Client: What surface does this nanobody cover on its target, a bacterial PIN domain-containing protein?

The target: MPGSVSGPAVLDASAVLAWLRAEPGAEVVETYLDAAVLSAVNLSEVYQKLAQRGVDADRTLRQLRTLGIRAEPVTAADAVTAATLWPATRAAGLSLGDRCCLALATRLDGPAITADTAWTALDVGVTVVPIR

The starting nanobody: QVQLQESGGGLVQAGGSLRLSCAASGRTFSRYIMGWFRQAPGKEREFVAAVLWSGALTYYADSVKGRFTISRDNAKNTVFLQMNSLKPEDTAVYYCAGMRADGLSDRPEEYEYWGKGTQVTVSS

The predicted pose of the binder on its target:
């Protein structure tokens, strides 16, 4: 875990889904859930993936909230930060949602937690924690 | 051979408590969602509670929320249902069940493994 100056862990959609599904790395995600945050865009991605599989997404997201995982809005500043991340992330194929996750991590000064190992090689100005 | 075996059922007066256990064998269920269902005579099997693989998330039927608590001990491959403030309407055979899936489910057709059940009878 980062030291006393670290902000909250910021989960991308892949980390949340891996946790719900008990995929490899789910135990690592568990260690970051206390006071974790999720960008509203990544919340949308989690909802979509659950709904596509016939899971009650509304119930699942309410349960995440009861654990203290909160959704953060995308601010205009976050949107600009996400855009400025495009040059460093384009070759690795990071989506707008991925860059919104990184923008939130930047604003909150916290680590980005992801199942996507492609992030670890990128110079994006925040600590990236791959779960596997 | 995978088996789920419930225990802890019995006869109890209204307002009383019981604790059900579900011991799993033949497979480690530490990556499974586990749930409890119940079936009264002449009625369909109904959802009671479910718990995520790690124990971190739980979900309850409205009829038991606040009175029942599901939990698990993955080291012992065991799931529990603490039933408080029991009512005659809680009388049923209680079944433990397991599934591998996204998110918690209250749909019995999604559960792959089932126990044989334990009778709970609540007298008025």
């Amino acid at each position: 875990m980062p030291g006393s100056v670290s902000g909250p862990a910021v989960l991308d959609a892949s980390a949340v889904l891996a946790w719900l599904r008990a995929e490899p790395g789910a135990e690592v995600v568990e260690t970051y859930l206390d006071a974790a945050v999720l960008s509203a865009v990544n919340l949308s991605e989690v909802y979509q993936k659950l709904a596509q599989r016939g899971v009650d997404a509304d119930r699942t997201l309410r349960q995440l909230r009861t654990l203290g995982i909160r959704a953060e809005p995308v601010t205009a500043a976050d949107a600009v930060t996400a855009a400025t991340l495009w040059p460093a992330t384009r070759a690795a194929g990071l989506s707008l949602g991925d860059r919104c996750c990184l923008a939130l991590a930047t604003r909150l000064d916290g680590p980005a937690i992801t199942a996507d190992t492609a992030w670890t090689a990128l110079d994006v100005g925040v600590t990236v924690v791959p779960i596997r | 051979q995978v088996q789920l075996q419930e225990s802890g059922g019995g006869l109890v007066q209204a307002g009383g408590s019981l604790r059900l256990s579900c011991a799993a064998s033949g497979r480690t269920f530490s990556r499974y969602i586990m749930g409890w269902f119940r079936q009264a005579p002449g009625k369909e099997r109904e959802f009671v509670a479910a718990v995520l693989w790690s124990g971190a998330l739980t979900y309850y039927a409205d009829s038991v929320k606040g009175r029942f608590t599901i939990s698990r001990d993955n080291a012992k491959n065991t799931v529990f249902l603490q039933m408080n403030s029991l009512k005659p309407e809680d009388t049923a055979v209680y079944y433990c069940a397991g599934m591998r899936a996204d998110g918690l489910s209250d749909r019995p057709e999604e559960y792959e493994y089932w126990g044989k059940g334990t009778q709970v009878t609540v007298s008025s």

Consultant: A largely helical patch. Nanobody CDR2 lies over the target's Trp19, CDR1 reaches its Ala22 and Glu27, and CDR3 faces its Arg21, Arg53 and Arg59. Numbering is sequential along each chain. All structures and binding effects here are computed, not measured. Each variant is made from, and compared with, the template, meaning the best design so far.

Client: With asparagine in place of Leu52, the nanobody binds about as well as before. True or false?

Consultant: False; predicted binding is better, and this becomes the template. Either CDR2 side chain rests against the target's Trp19. Elsewhere, nanobody Asp102 gains contact with target Val55, while nanobody Arg31 loses its salt bridge to Glu27. These changes don't clearly explain the gain.

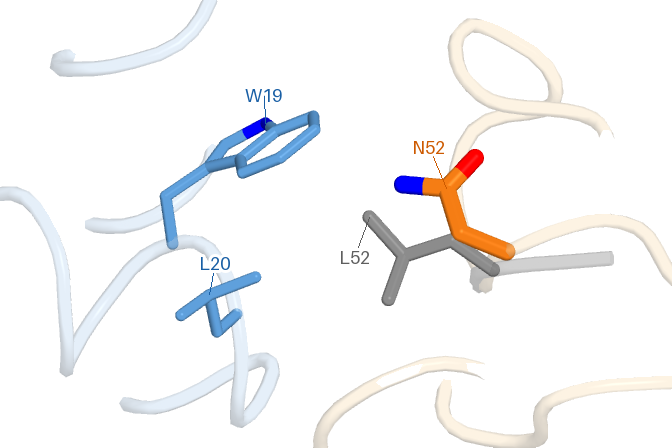
Asparagine in place of Leu52 near target Trp19 and Leu20, with the old side chain gray, the new one orange and target residues blue. Each close-up shows one of several predicted models, with close polar atoms joined by dashes; only those that persist from model to model count as bonds in the text.

Client: Do tyrosine in place of Ser54 and valine in place of Ala101 improve complementarity?

Consultant: No, predicted binding worsens sharply. In the template, CDR2's serine hydrogen-bonds to the target's Glu30, and CDR3's alanine sits against its Arg21. The variant cannot be placed reliably. Both replacements are bulkier, so either might crowd the interface.

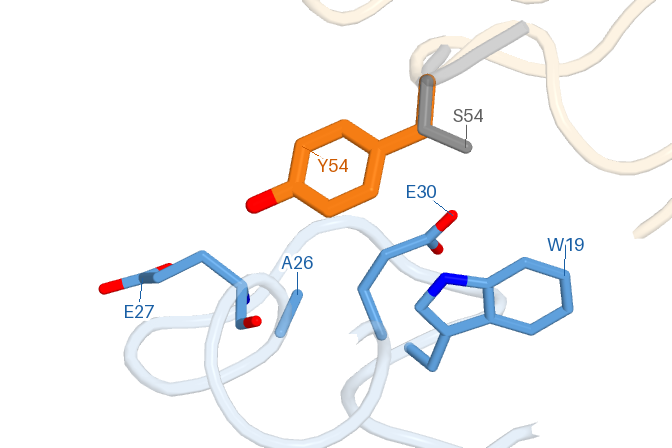
Tyrosine in place of Ser54, with target Trp19, Ala26, Glu27 and Glu30.

Client: Is binding preserved, improved or reduced with phenylalanine in place of Arg31 and asparagine in place of Leu104?

Consultant: Greatly reduced, in the prediction. The arginine normally hydrogen-bonds to the backbone of target Ala22, and the CDR3 leucine leans on target Gln63. With no dependable structure for the variant, neither mutation can be singled out.

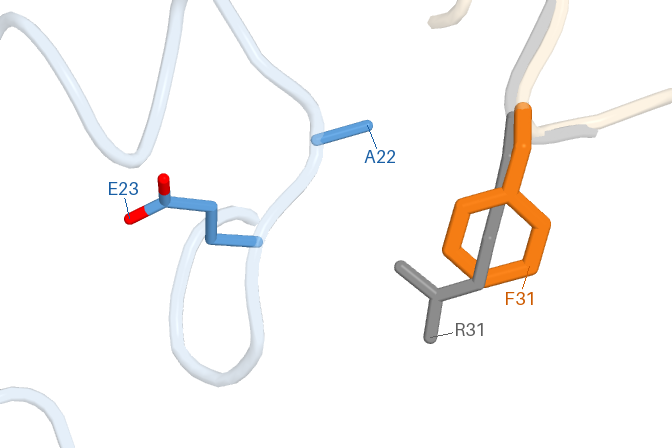
Phenylalanine in place of Arg31, with target Ala22 and Glu23.

Client: Does valine in place of Leu57 compromise binding?

Consultant: Yes, the predicted loss is large. This CDR2 leucine spans the target's Trp19, Gln63 and Leu67; valine keeps Trp19 and Leu67 but misses Gln63. Both side chains are hydrophobic, which suggests that reach matters here.

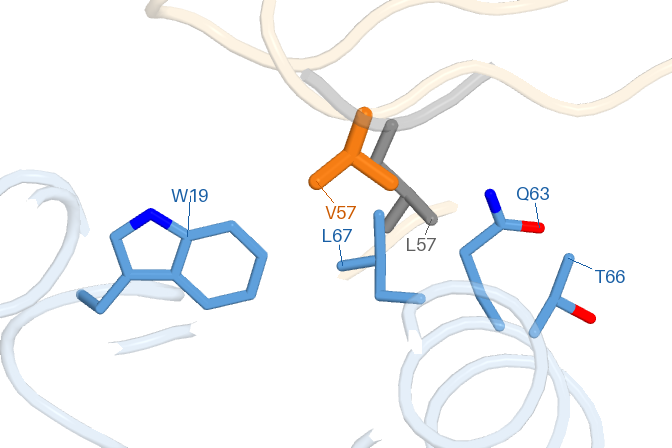
Valine in place of Leu57, with target Trp19, Gln63, Thr66 and Leu67.

Client: Do asparagine in place of Asp102 and threonine in place of Ser105 make the binder less effective?

Consultant: No, more effective as modelled, and both CDR3 mutations join the template. Asparagine gives up aspartate's salt bridges to target Arg21 and Arg53, but keeps the backbone hydrogen bond to Leu20 and the contact with Val55. Threonine, like serine, only grazes target Arg59. Nanobody Arg31 regains its bridge to Glu27, and the backbone of nanobody Leu104 hydrogen-bonds to Gln63. The charge at 102 appears dispensable, though either mutation could supply the gain.

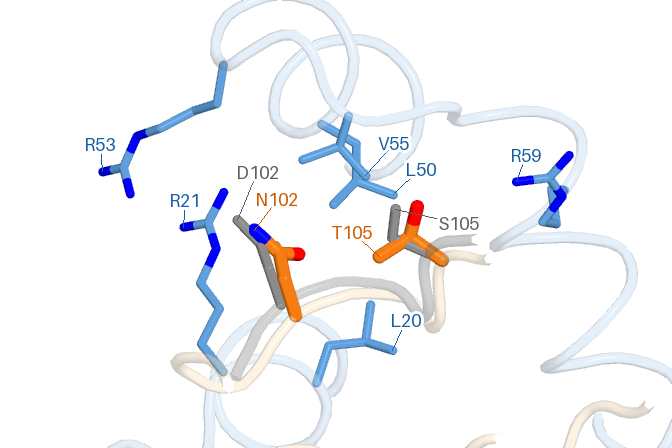
Asparagine in place of Asp102 and threonine in place of Ser105, with target Leu20, Arg21, Arg53, Val55 and Arg59.

Client: With serine in place of Ala101 and valine in place of Leu104, binding roughly matches the template's. True or false?

Consultant: False; it is predicted to be far worse. Serine lacks alanine's contact with target Arg21, and position 104 moves from target Gln63 to Gly54. The nanobody shifts, losing its Asn52 contact with Trp19 and its hydrogen bonds to target Glu30 and Arg59. Modest CDR3 changes can apparently unsettle CDR2 as well.

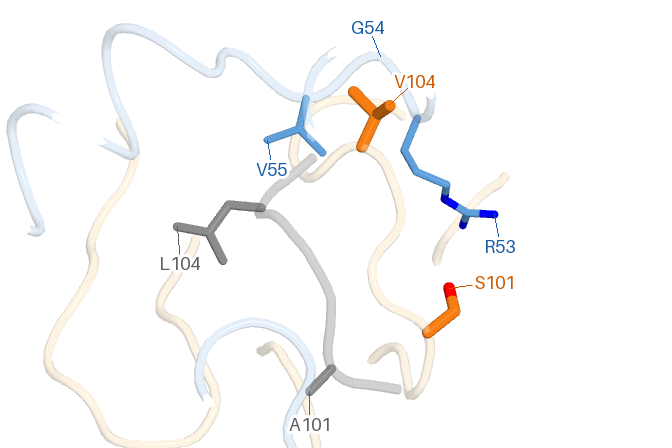
Serine in place of Ala101 and valine in place of Leu104, with target Arg53, Gly54 and Val55.

Client: Does glutamate in place of both Ala101 and Thr105 improve the fit?

Consultant: No, computed binding falls steeply. The original residues lie by the target's Arg21 and Arg59, yet acids there yield no credible complex. Nearby opposite charges seem insufficient; a salt bridge also needs room and suitable geometry.

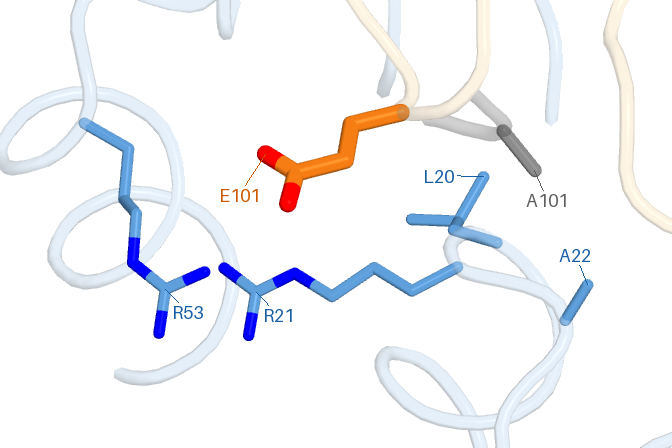
Glutamate in place of Ala101, with target Leu20, Arg21, Ala22 and Arg53.

Client: Is binding preserved, improved or reduced with glutamate in place of Asn52?

Consultant: The prediction is much reduced. Asparagine touches the target's Trp19, while glutamate leaves the binding arrangement uncertain. Since uncharged leucine and asparagine both fit here, burying a charge beside that ring may be costly.

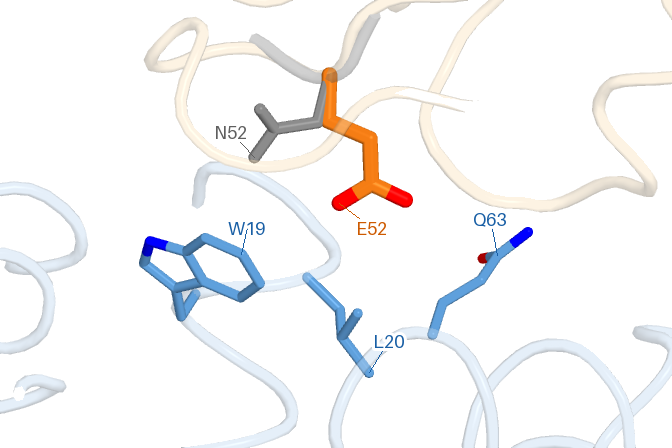
Glutamate in place of Asn52, with target Trp19, Leu20 and Gln63.

Client: Do isoleucine in place of Asn52 and lysine in place of Gly103 compromise binding?

Consultant: Yes, severely, by prediction. The template's asparagine meets target Trp19, and its CDR3 glycine brushes target Thr60 and Gln63. The new contacts can't be trusted. Lysine may lack room, but branched isoleucine could also be responsible.

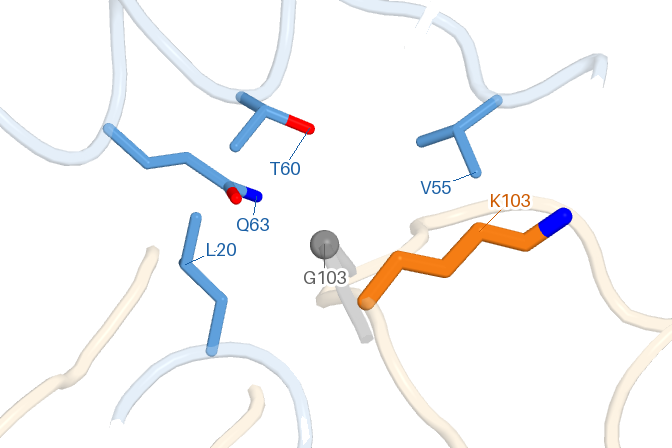
Lysine in place of Gly103, with target Leu20, Val55, Thr60 and Gln63.

Client: Do glutamine in place of Tyr59 and tyrosine in place of Ala101 render the nanobody less effective?

Consultant: Yes, it is expected to be far less effective. Glutamine still touches target Arg59 but lacks the CDR2 tyrosine's hydrogen bond to it. The new tyrosine at 101 loses target Arg21 and finds no lasting partner. Backbone hydrogen bonds to target Leu20 and Gln63 also disappear, as does nanobody Asn52's contact with Trp19.

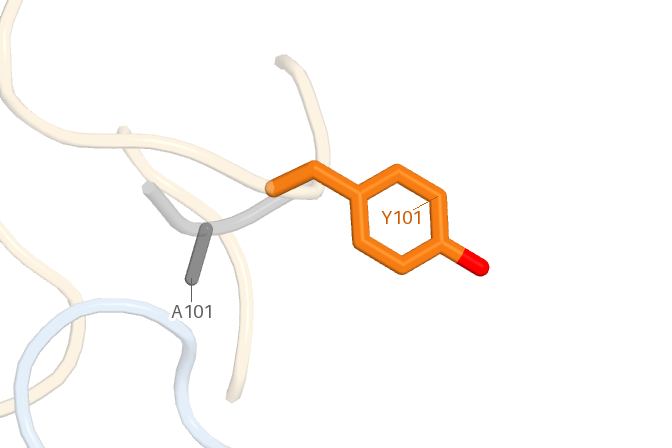
Tyrosine in place of Ala101, with no target residue close enough to draw.

Client: Tyrosine in place of Ser54, on its own, leaves binding about equal. True or false?

Consultant: False; modelled binding is far worse. The ring lies against target Glu30 without serine's hydrogen bond. Nanobody Arg107 gains a hydrogen bond to the backbone of target Gly54, but nanobody Leu104 loses its bond to Gln63. Serine's short reach probably puts the hydroxyl where Glu30 can use it.

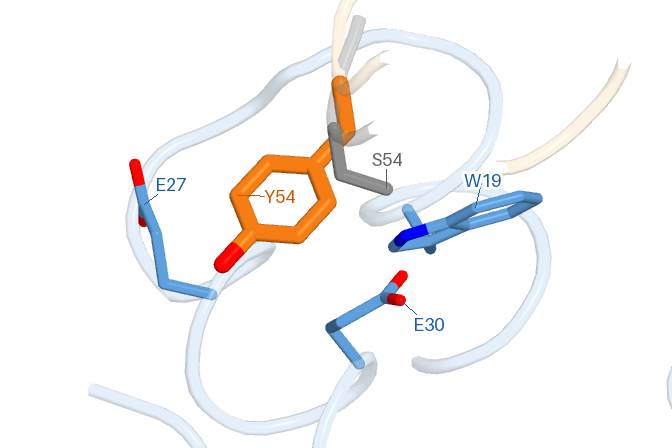
Tyrosine in place of Ser54, with target Trp19, Glu27 and Glu30.

Client: Does tryptophan in place of Arg31 improve complementarity?

Consultant: No, predicted binding worsens greatly. Arginine rests on target Ala22 and pairs with Glu27; the variant has no reliable placement. Tryptophan cannot form that salt bridge, and its rigid ring may fit poorly.

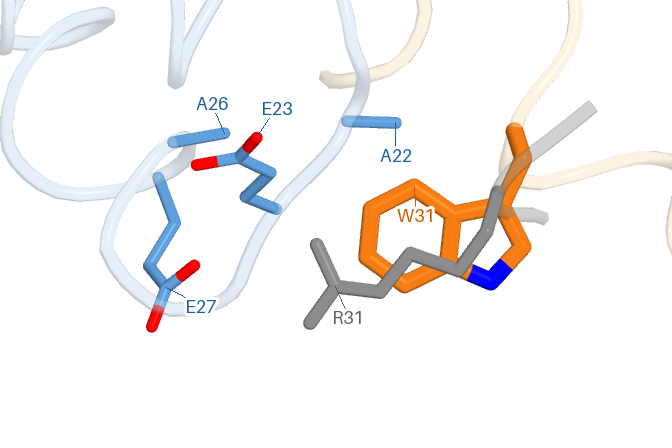
Tryptophan in place of Arg31, with target Ala22, Glu23, Ala26 and Glu27.

Client: Is binding preserved, improved or reduced with serine in place of Gly103 and tyrosine in place of Asp106?

Consultant: Heavily reduced, as computed, with no convincing complex. Tyrosine removes the charge that pairs with target Arg59, and serine adds a side chain near target Thr60 and Gln63. Either could account for the loss.

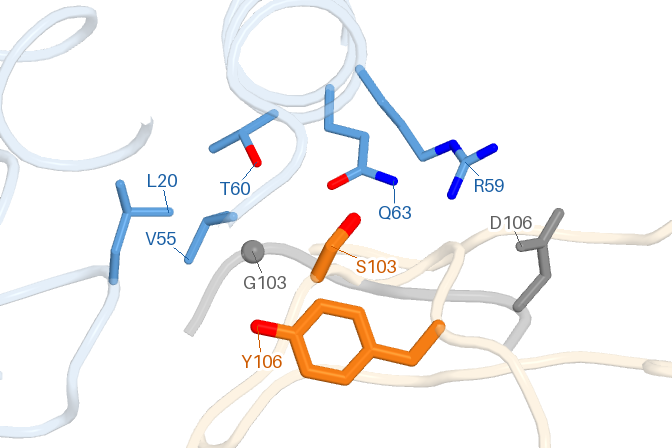
Serine in place of Gly103 and tyrosine in place of Asp106, with target Arg59, Thr60 and Gln63.

Client: Does arginine in place of Trp53 compromise binding?

Consultant: Yes, a large drop is predicted. This CDR2 tryptophan hydrogen-bonds to the backbone of target Trp19 and covers Trp19, Ala22, Ala26 and Glu27. Arginine's contacts are uncertain, but a flexible charged chain probably cannot replace that broad surface.

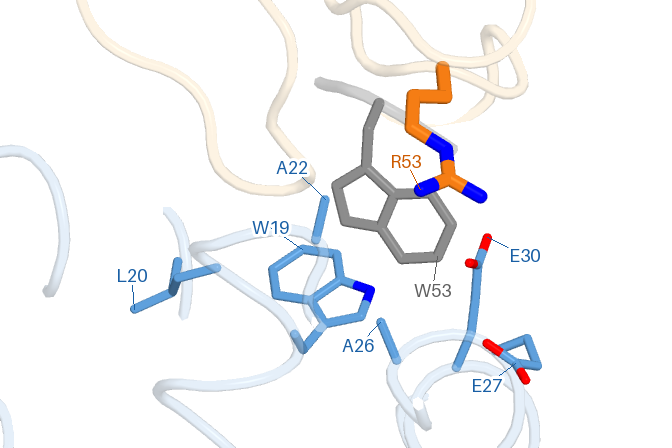
Arginine in place of Trp53, with target Trp19, Ala22, Ala26 and Glu27.

Client: Do leucine in place of Ala101 and asparagine in place of Gly103 make the binder less effective?

Consultant: Yes, much less in the prediction. Both mutations enlarge tiny residues, one against target Arg21, the other skimming Thr60 and Gln63. No trustworthy arrangement emerges, so crowding or altered loop shape is only a guess.

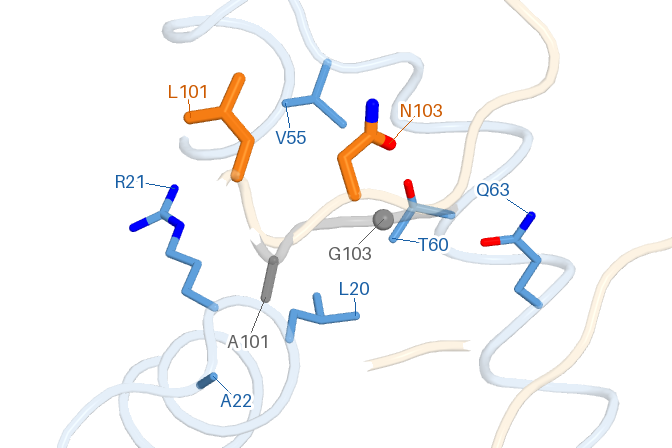
Leucine in place of Ala101 and asparagine in place of Gly103, with target Leu20, Arg21, Thr60 and Gln63.

Client: With lysine in place of Ser54 and phenylalanine in place of Leu57, variant and template bind about equally. True or false?

Consultant: False; the variant is predicted to bind far worse. Lysine trades serine's hydrogen bond for a salt bridge to target Glu30 and touches Trp19. Phenylalanine keeps leucine's partners and adds target Leu64. However, the nanobody moves, and its Asn52, Trp53 and Leu104 lose packing against Trp19, Glu27 and Gln63 respectively. The local gains seem to cost the wider fit.

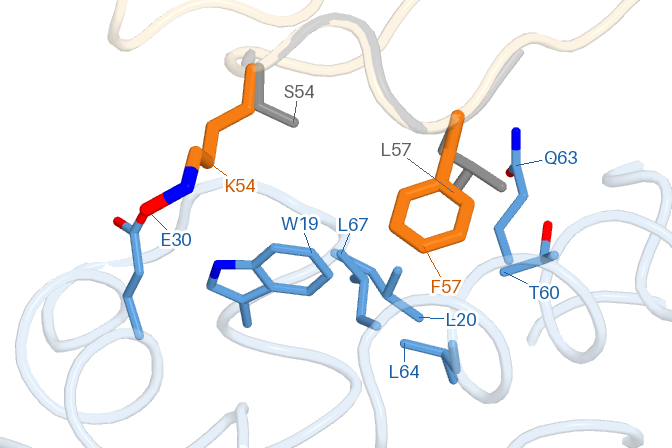
Lysine in place of Ser54 and phenylalanine in place of Leu57, with target Trp19, Glu30, Gln63, Leu64 and Leu67.

Client: Do leucine in place of Ala56 and lysine in place of Arg100 improve complementarity?

Consultant: Yes, predicted binding improves, and both enter the template. In CDR2, alanine scarcely reaches the target's Trp19, Glu30 and Leu67, whereas leucine nestles against them, although nanobody Asn52 loses its Trp19 contact. Neither residue at CDR3 position 100 holds a steady target contact. Added packing is a plausible cause, but the mutations are not tested separately.

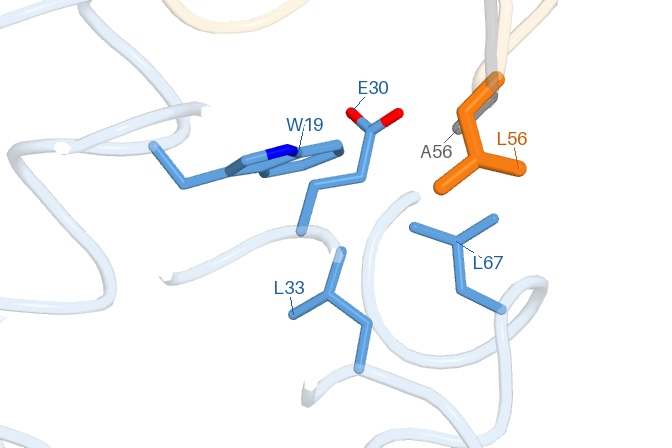
Leucine in place of Ala56, with target Trp19, Glu30, Leu33 and Leu67.

Client: Which design is best overall?

Consultant: That variant, carrying Asn52, Leu56, Lys100, Asn102 and Thr105. It is predicted to bind far better than the start, with a confidently modelled interface.

Its sequence: QVQLQESGGGLVQAGGSLRLSCAASGRTFSRYIMGWFRQAPGKEREFVAAVNWSGLLTYYADSVKGRFTISRDNAKNTVFLQMNSLKPEDTAVYYCAGMKANGLTDRPEEYEYWGKGTQVTVSS

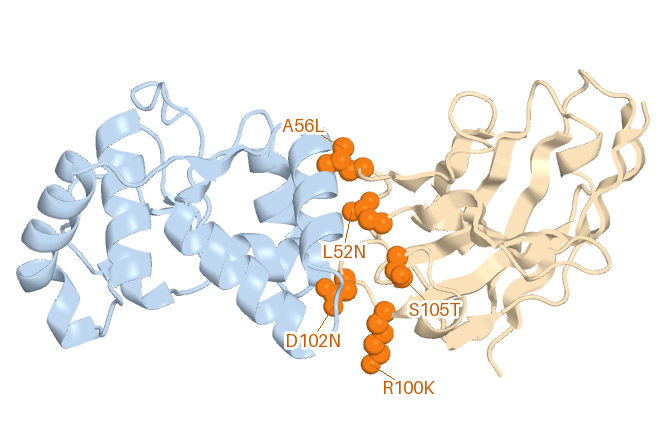
The whole final complex, with the target pale blue, the binder pale orange and side chains that differ from the start as orange spheres.

Client: What does this target want from a binder?

Consultant: The predictions favor hydrophobic cover around its Trp19, supplied by the nanobody's Trp53, Leu56 and Leu57. Around that, they favor well-placed polar partners: nanobody Arg31 for target Glu27, Ser54 for target Glu30, and Tyr59 and Asp106 for target Arg59. In CDR3, they favor small Ala101 and Gly103, Leu104 against target Gln63, and a backbone bond from position 102 to target Leu20, though that evidence comes from paired mutations.

They argue against glutamate at 52, arginine at 53, shortening Leu57, aromatics at 31 and bulk at 54, and more tentatively against enlarging 101 or 103. Extra contacts appear to help only when the nanobody stays seated.